An aspartate, flanked by glutamates along an acidic strand, sits in the middle of the site we are going to look at. It belongs to our target, a glyoxalase/fosfomycin resistance/dioxygenase domain-containing protein from Gammaproteobacteria, and the binder was an antibody Fv.

Here is the target: MQIKELRVFIPCDDFDVSLAFYKALGFEADEANADLAILIGGGSTFFLMRNAQHQSVKELSLQLVVADLDEALTTIAGIDEGNLKYTPITHEPWGRVIYLTGPSGELWHVTELQI

And here is the starting design: VH: EVQLVQSGAEVKKPGESLKISCKGSGYTFTVYGIGWVRQMPGKGLEWMGIIYIDLSIIRYSPSFQGQVTISADKSITTAYLQWSSLKASDTAMYYCARSDERYIGALGYWGQGTLVTVSS VL: DIVMTQTPLSSPVTLGQPASISCRSSQSLLKSNGDEKLSWLQQRPGQPPRLLIYKVSNRASGVPDRFSGSGAGTDFTLKISRVEAEDVGVYYCMQKHQGLGTFGGGTKVEIK

Co-folded model of the target and the binder:
Amino acid sequence: MQIKELRVFIPCDDFDVSLAFYKALGFEADEANADLAILIGGGSTFFLMRNAQHQSVKELSLQLVVADLDEALTTIAGIDEGNLKYTPITHEPWGRVIYLTGPSGELWHVTELQI
Amino acid sequence: EVQLVQSGAEVKKPGESLKISCKGSGYTFTVYGIGWVRQMPGKGLEWMGIIYIDLSIIRYSPSFQGQVTISADKSITTAYLQWSSLKASDTAMYYCARSDERYIGALGYWGQGTLVTVSS
Amino acid sequence: DIVMTQTPLSSPVTLGQPASISCRSSQSLLKSNGDEKLSWLQQRPGQPPRLLIYKVSNRASGVPDRFSGSGAGTDFTLKISRVEAEDVGVYYCMQKHQGLGTFGGGTKVEIK
Repeated sequence: MQIKELRVFIPCDDFDVSLAFYKALGFEADEANADLAILIGGGSTFFLMRNAQHQSVKELSLQLVVADLDEALTTIAGIDEGNLKYTPITHEPWGRVIYLTGPSGELWHVTELQI
Repeated sequence: EVQLVQSGAEVKKPGESLKISCKGSGYTFTVYGIGWVRQMPGKGLEWMGIIYIDLSIIRYSPSFQGQVTISADKSITTAYLQWSSLKASDTAMYYCARSDERYIGALGYWGQGTLVTVSS
Repeated sequence: DIVMTQTPLSSPVTLGQPASISCRSSQSLLKSNGDEKLSWLQQRPGQPPRLLIYKVSNRASGVPDRFSGSGAGTDFTLKISRVEAEDVGVYYCMQKHQGLGTFGGGTKVEIK
């Protein structure tokens, strides 16, 4: 099997809320229609889709590599305070990490890599 | 650098088929949508449609739905605009365009245009 | 469909004087997430269009600061503070909504 590409689709409980969240994180979004969008950041892409099938993403973990985690923390803290779940900066062997829960329960490891 | 290179000018008769191309280079072709824009002689710009290659979604403006076919070939990084039966009113300049990477809602890159002339 | 209406259709301007171009949309372009996908394009004679302004007021790379965009909701303006000979051409506003775009009818800027 020749693998050409891996693509990630994130089902959203509320598509507009998820769009606003990821744009506030710094992604650019292009809505292809009312139910699908392409998210672009740092030369990488993923897709948001409206969750018509009631799929759970609460066990899904993804890594978002950033240049400066203190700047990332400032950005995260500025997003809709009171409803957003995130940890303080945690030190791991591979770098510094904020564990950020997305609007539909998806878990982001927002990471400034040490190596 | 990002480039969109279109196929050369075409002179056709009414009723003939035509497929024009837009080859993208200098970027990851499938990530960005490719839009098609018509400009009739002496007229303004008209949005025809767009293909979102990664999503396999094609959106046509209502006046062009059923009038043209938009497609792409990922293996050669090329988008296409196609007519099954040309009309004299299809005489126009046709542009392909790609979203800007800093704001993908805007058309930051444009092909040079393909002049299509349809006359008897 | 969102209709974009530009005024004026033609703007003859004395060299070095300002020009102002209006664009109105048939419905608000402002989304609940704060996004407004309004851009301005320039088409010089015999050339493809080029991006001037994106997201209402942001100049694209290489665009001189004499070009500025403003507005919100349904009413948008492109201003050229001092028109130069190289600014001759047709200017278009454009919006994009859910994979569908529309252009204004265009405004021709020319030196009188």

That aspartate is D30, between E28 and E31, with a hydrophobic patch and a helix nearby. I will label antibody residues heavy or light and leave target residues unlabelled, numbering each chain sequentially. Each design made one swap in the parent, meaning the best design so far. All the structures and binding effects here were predicted by computation, and none was measured.

## Design 1: heavy 104

We begin in CDR-H3 with I to Y at heavy position 104, which lowered predicted affinity. The isoleucine had rested against E28, A29, D30 and I40, whereas the tyrosine design could not be placed reliably. Perhaps the ring needed more room than the strand offered.

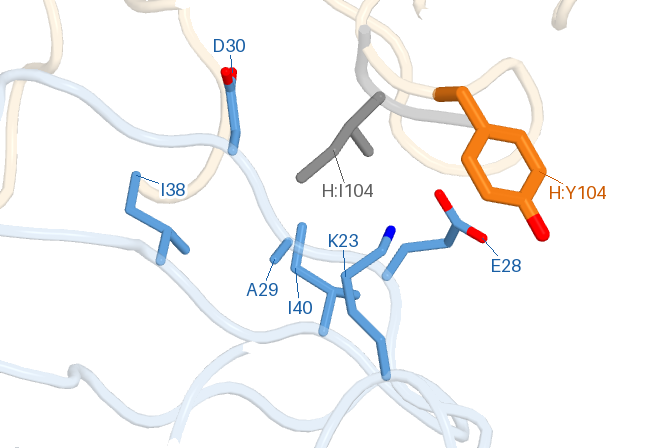
Heavy I104 (gray) and its tyrosine replacement (orange) are overlaid in the parent's pose, with target residues including E28, D30 and I40 in blue. Each close-up shows one of several predicted models, with close polar atoms joined by dashes; the description keeps to bonds found in a majority of the models.

## Design 2: heavy 104

With I to L at heavy position 104, computed binding also went down. No dependable pose emerged to compare with isoleucine's contacts along the strand. These side chains are equal in size but branch differently, so shape may have mattered.

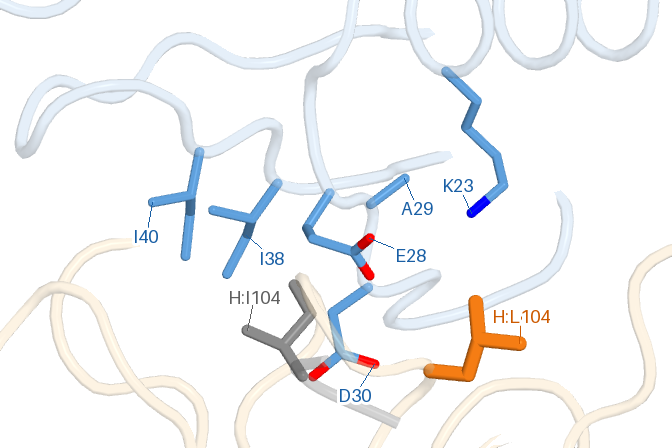
I to L at heavy 104 is laid onto the parent's pose near E28, A29, D30 and I40.

## Design 3: heavy 57

In CDR-H2, I to V at heavy position 57 raised predicted affinity, and this design became the parent. Isoleucine had touched L36, while valine, one carbon smaller, met A32. That exchange of nonpolar contacts did not clearly explain the gain.

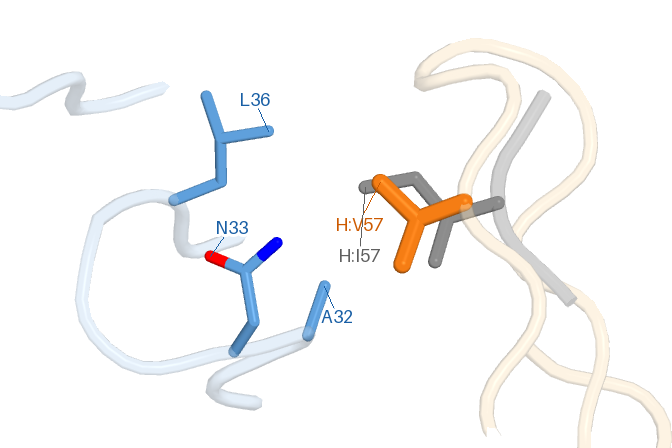
I to V at heavy 57 appears beside A32, N33 and L36.

## Design 4: light 96

The design with K to H at light position 96, in CDR-L3, was predicted to bind far more weakly. Lysine had formed a salt bridge with D30, and with histidine the pose became uncertain. Shorter and mostly neutral, histidine probably could not replace that charge pair.

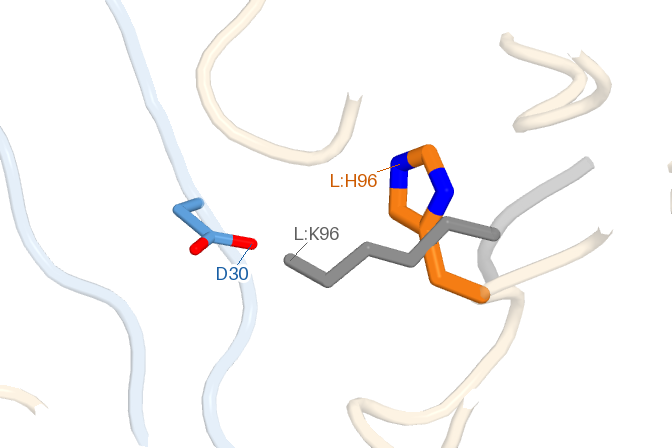
K to H at light 96 is shown with D30.

## Design 5: heavy 101

Swapping E to R at heavy position 101, in CDR-H3, left predicted affinity about the same, so the parent stayed. Glutamate had only grazed I40, and arginine settled against it. Meanwhile heavy T30 lost its hydrogen bond to R7, heavy V31 left T45, and heavy Y32 left I40. Gain and losses may have cancelled.

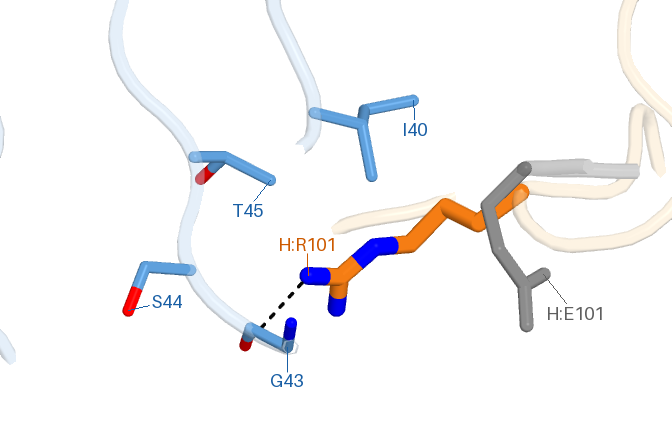
E to R at heavy 101 is drawn with I40, G43, S44 and T45.

## Design 6: heavy 99

After S to M at heavy position 99, also in CDR-H3, computed binding went down sharply. Serine had hydrogen-bonded to D30, but the methionine design found no convincing placement. A long, nonpolar side chain plausibly crowded the aspartate.

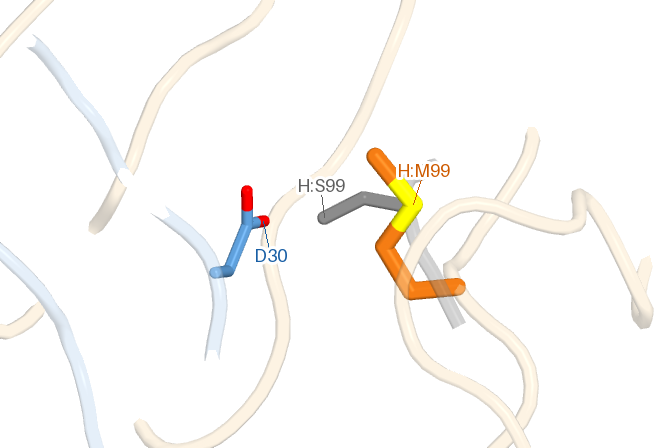
S to M at heavy 99 appears with D30.

## Design 7: heavy 52

Back in CDR-H2, Y to G at heavy position 52 gave a much lower predicted affinity. Tyrosine had done two jobs, hydrogen-bonding to D30 and lying against D30, A32 and I38. Glycine has no side chain for either, which may be why no reliable pose remained.

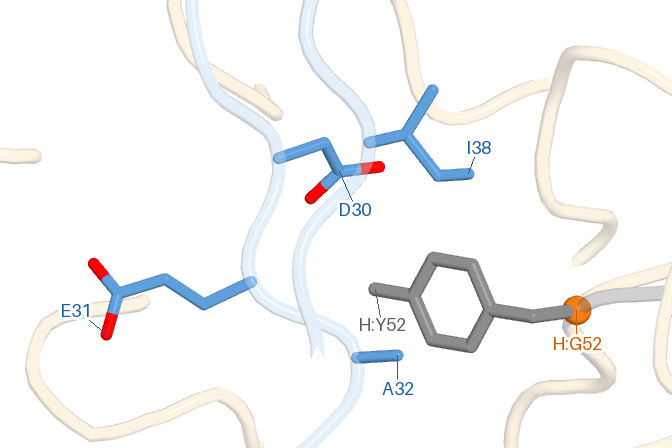
Y to G at heavy 52 is superimposed on the parent's pose by D30, A32 and I38.

## Design 8: heavy 53

Next door, I to P at heavy position 53 produced a design predicted to bind more tightly, and it became the parent. Neither residue touched the target consistently, and heavy T30 lost its hydrogen bond to R7, so contacts did not account for this. Proline restricts the backbone and might have steadied CDR-H2.

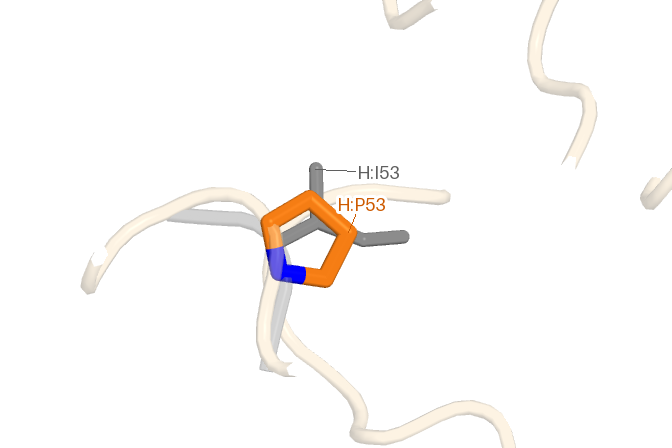
I to P at heavy 53 is shown with no target residue close enough to draw.

## Design 9: heavy 99

Predicted affinity was lower with S to N at heavy position 99. In this parent serine only brushed D30, while asparagine hydrogen-bonded to it. Notice that gaining a bond did not guarantee an improvement. Together with methionine, this suggested a space suited to a small residue.

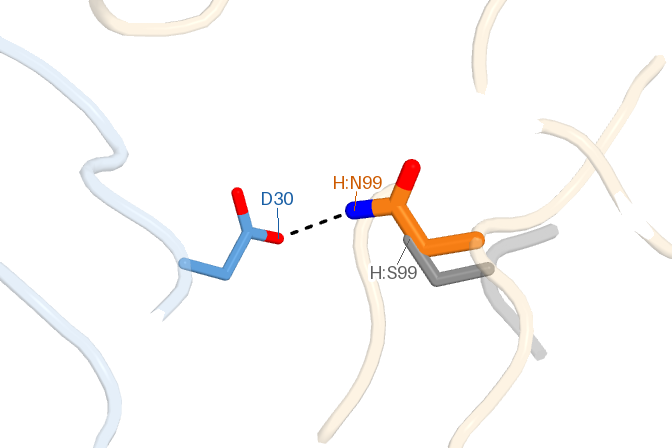
S to N at heavy 99 is drawn beside D30.

## Design 10: light 33

In CDR-L1, N to Y at light position 33 sent computed binding up, and the swap was carried forward. Asparagine had touched A20 and K23 on the helix. Tyrosine kept both, reached L19, A29 and E31, and hydrogen-bonded to E31. Its neighbour, light S32, also gained contact and a hydrogen bond with D16. The ring seemed to help by spanning helix and strand.

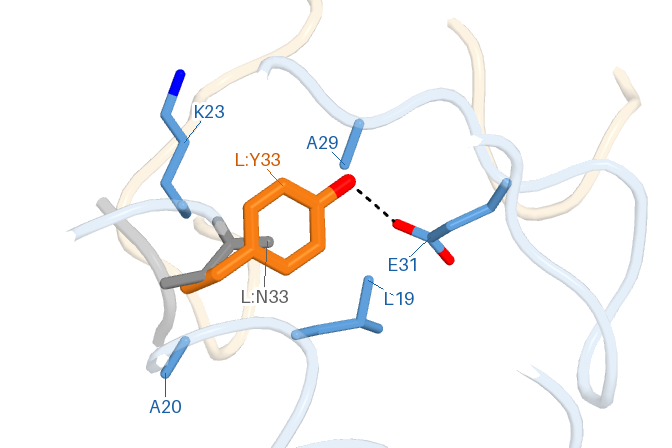
N to Y at light 33 appears among L19, A20, K23, A29 and E31.

## Design 11: heavy 57

Reversing an earlier swap, V to I at heavy position 57 left computed binding essentially unchanged, and the parent kept valine. Valine had rested on A32, whereas isoleucine only skimmed A32 and the target's N33. Valine's earlier advantage may therefore have depended on the surrounding sequence.

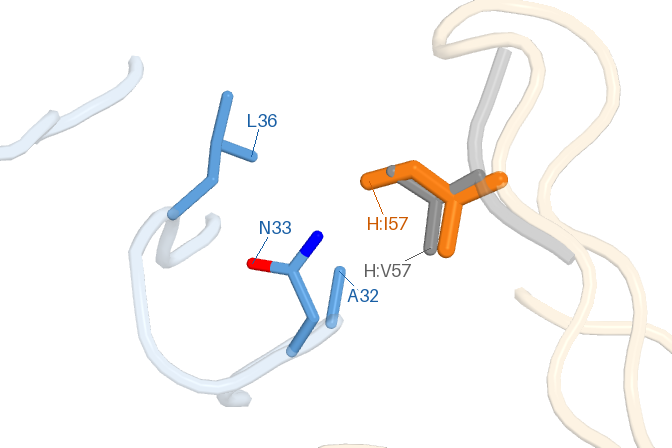
V to I at heavy 57 is shown near the target's A32, N33 and L36.

## Design 12: light 35

With D to N at light position 35, in CDR-L1, predicted affinity was far lower. Aspartate had formed a salt bridge with K23, despite sitting near the negative E28, and asparagine hardly reached that lysine. Light S32 also lost D16, while light Y33 left L19 and picked up A24, I79 and the D80 backbone. The charge pair had probably held the loop in place.

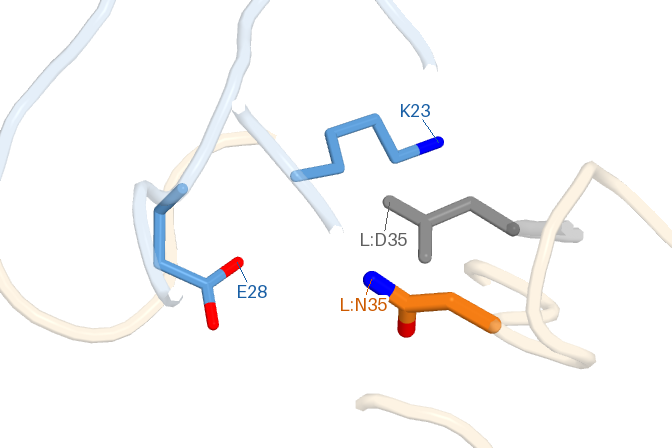
D to N at light 35 is drawn with K23 and E28.

## Design 13: heavy 52

The design carrying Y to H at heavy position 52 was predicted to bind more weakly. Histidine kept A32 but lost I38 and the hydrogen bond to D30, and heavy V57 slipped off A32. The smaller ring apparently did part of tyrosine's work, where glycine could do none.

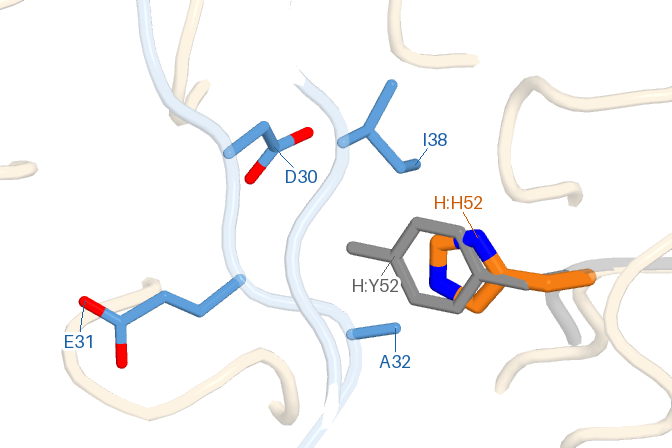
Y to H at heavy 52 appears alongside D30, E31, A32 and I38.

## Design 14: heavy 104

Predicted affinity held roughly level after I to P at heavy position 104, and the parent was retained. Isoleucine had covered E28, A29 and D30, while proline touched only E28. Recalling tyrosine and leucine, we might infer that a compact fit counted for more than broad contact.

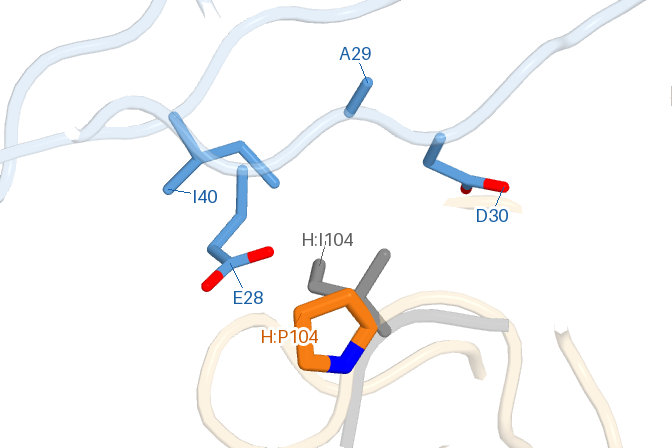
I to P at heavy 104 is shown with E28, A29, D30 and I40.

## Design 15: heavy 55

For L to E at heavy position 55, in CDR-H2, computed binding went down steeply. Leucine had nestled among F9, L36, I38 and F47, and the glutamate design had no trustworthy pose. Burying a charge in that hydrophobic patch would likely cost it its surrounding water with little in return.

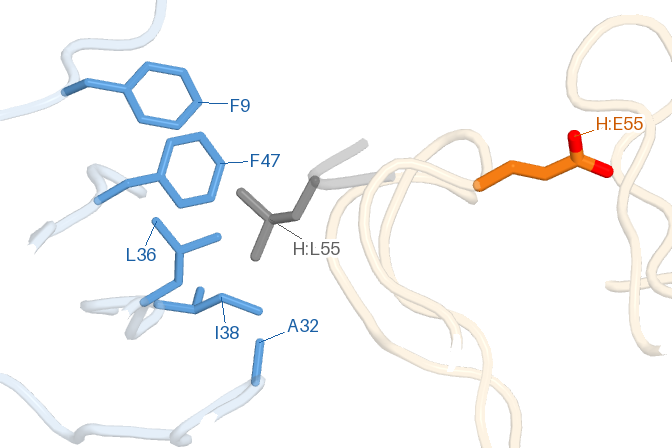
L to E at heavy 55 is overlaid on the parent's pose among F9, L36, I38 and F47.

## Design 16: light 33

Swapping Y to R at light position 33 lowered predicted affinity. Tyrosine's contacts across helix and strand gave way to contact with A24 and a hydrogen bond to its backbone. Light Q98 gained E31 and light K55 escaped the like charge of K23, but light S32 lost D16. Flexible arginine seemed a poor substitute for the broad ring.

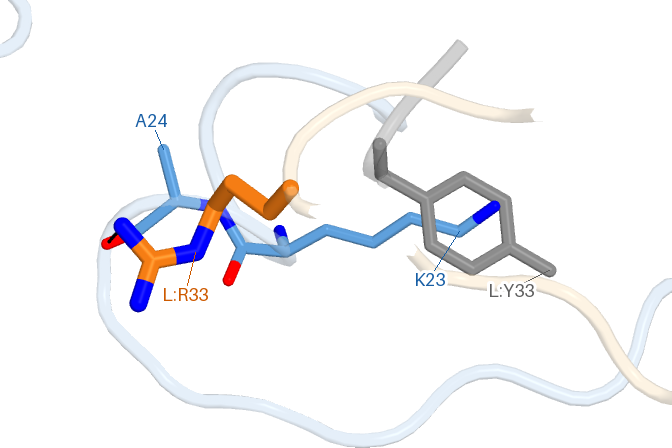
Y to R at light 33 appears near K23 and A24, with the parent laid onto the new pose.

## Design 17: light 32

With S to K at light position 32, the design was predicted to bind more weakly. Serine had sat against D16 and hydrogen-bonded to it, while lysine made only glancing contact. Although the charges were complementary, lysine was perhaps too long to pair with so close a partner.

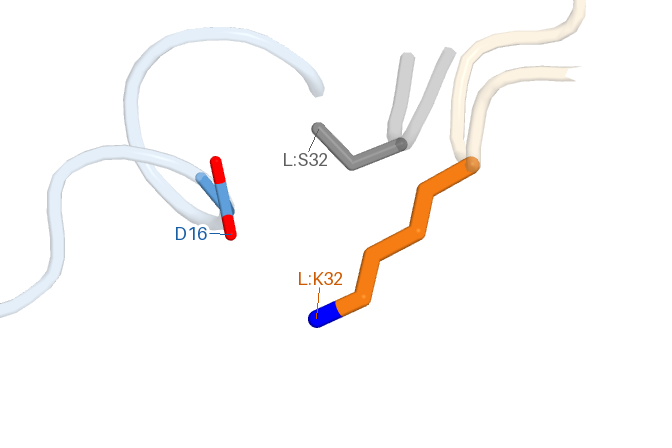
S to K at light 32 is drawn with D16.

## What this target wanted

The best design combined I to V at heavy position 57, I to P at heavy position 53, and N to Y at light position 33. It was predicted to bind far more tightly than the start, with moderate confidence in the modelled interface.

Here is its sequence: VH: EVQLVQSGAEVKKPGESLKISCKGSGYTFTVYGIGWVRQMPGKGLEWMGIIYPDLSVIRYSPSFQGQVTISADKSITTAYLQWSSLKASDTAMYYCARSDERYIGALGYWGQGTLVTVSS VL: DIVMTQTPLSSPVTLGQPASISCRSSQSLLKSYGDEKLSWLQQRPGQPPRLLIYKVSNRASGVPDRFSGSGAGTDFTLKISRVEAEDVGVYYCMQKHQGLGTFGGGTKVEIK

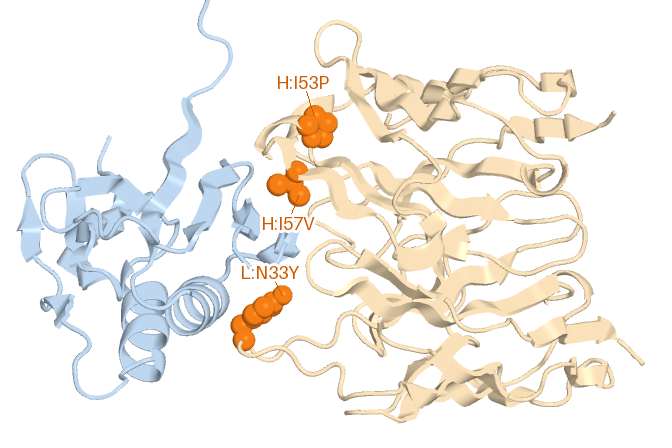
The whole final complex shows the target in pale blue, the binder in pale orange, and side chains changed from the start as orange spheres.

So what should you take away? Around D30, the predictions favored a positive lysine at light 96, a hydrogen-bonding tyrosine at heavy 52 and a small serine at heavy 99. At the hydrophobic patch, they favored a nonpolar leucine at heavy 55. Along the helix, they preferred a negative aspartate at light 35 for K23, a broad tyrosine at light 33, and a short, polar serine at light 32 for D16.

Proline at heavy 53 appeared to help indirectly, the case for valine at heavy 57 was mixed, and heavy 104 accepted isoleucine or proline. Salt bridges from heavy D54 to R7, light K31 to E31 and light K55 to E28 were also modelled, though no swap tested them.

The predictions argued against putting charge into the hydrophobic patch, breaking the salt bridges to D30 and K23, shrinking heavy 52, enlarging heavy 99, or placing tyrosine or leucine at heavy 104.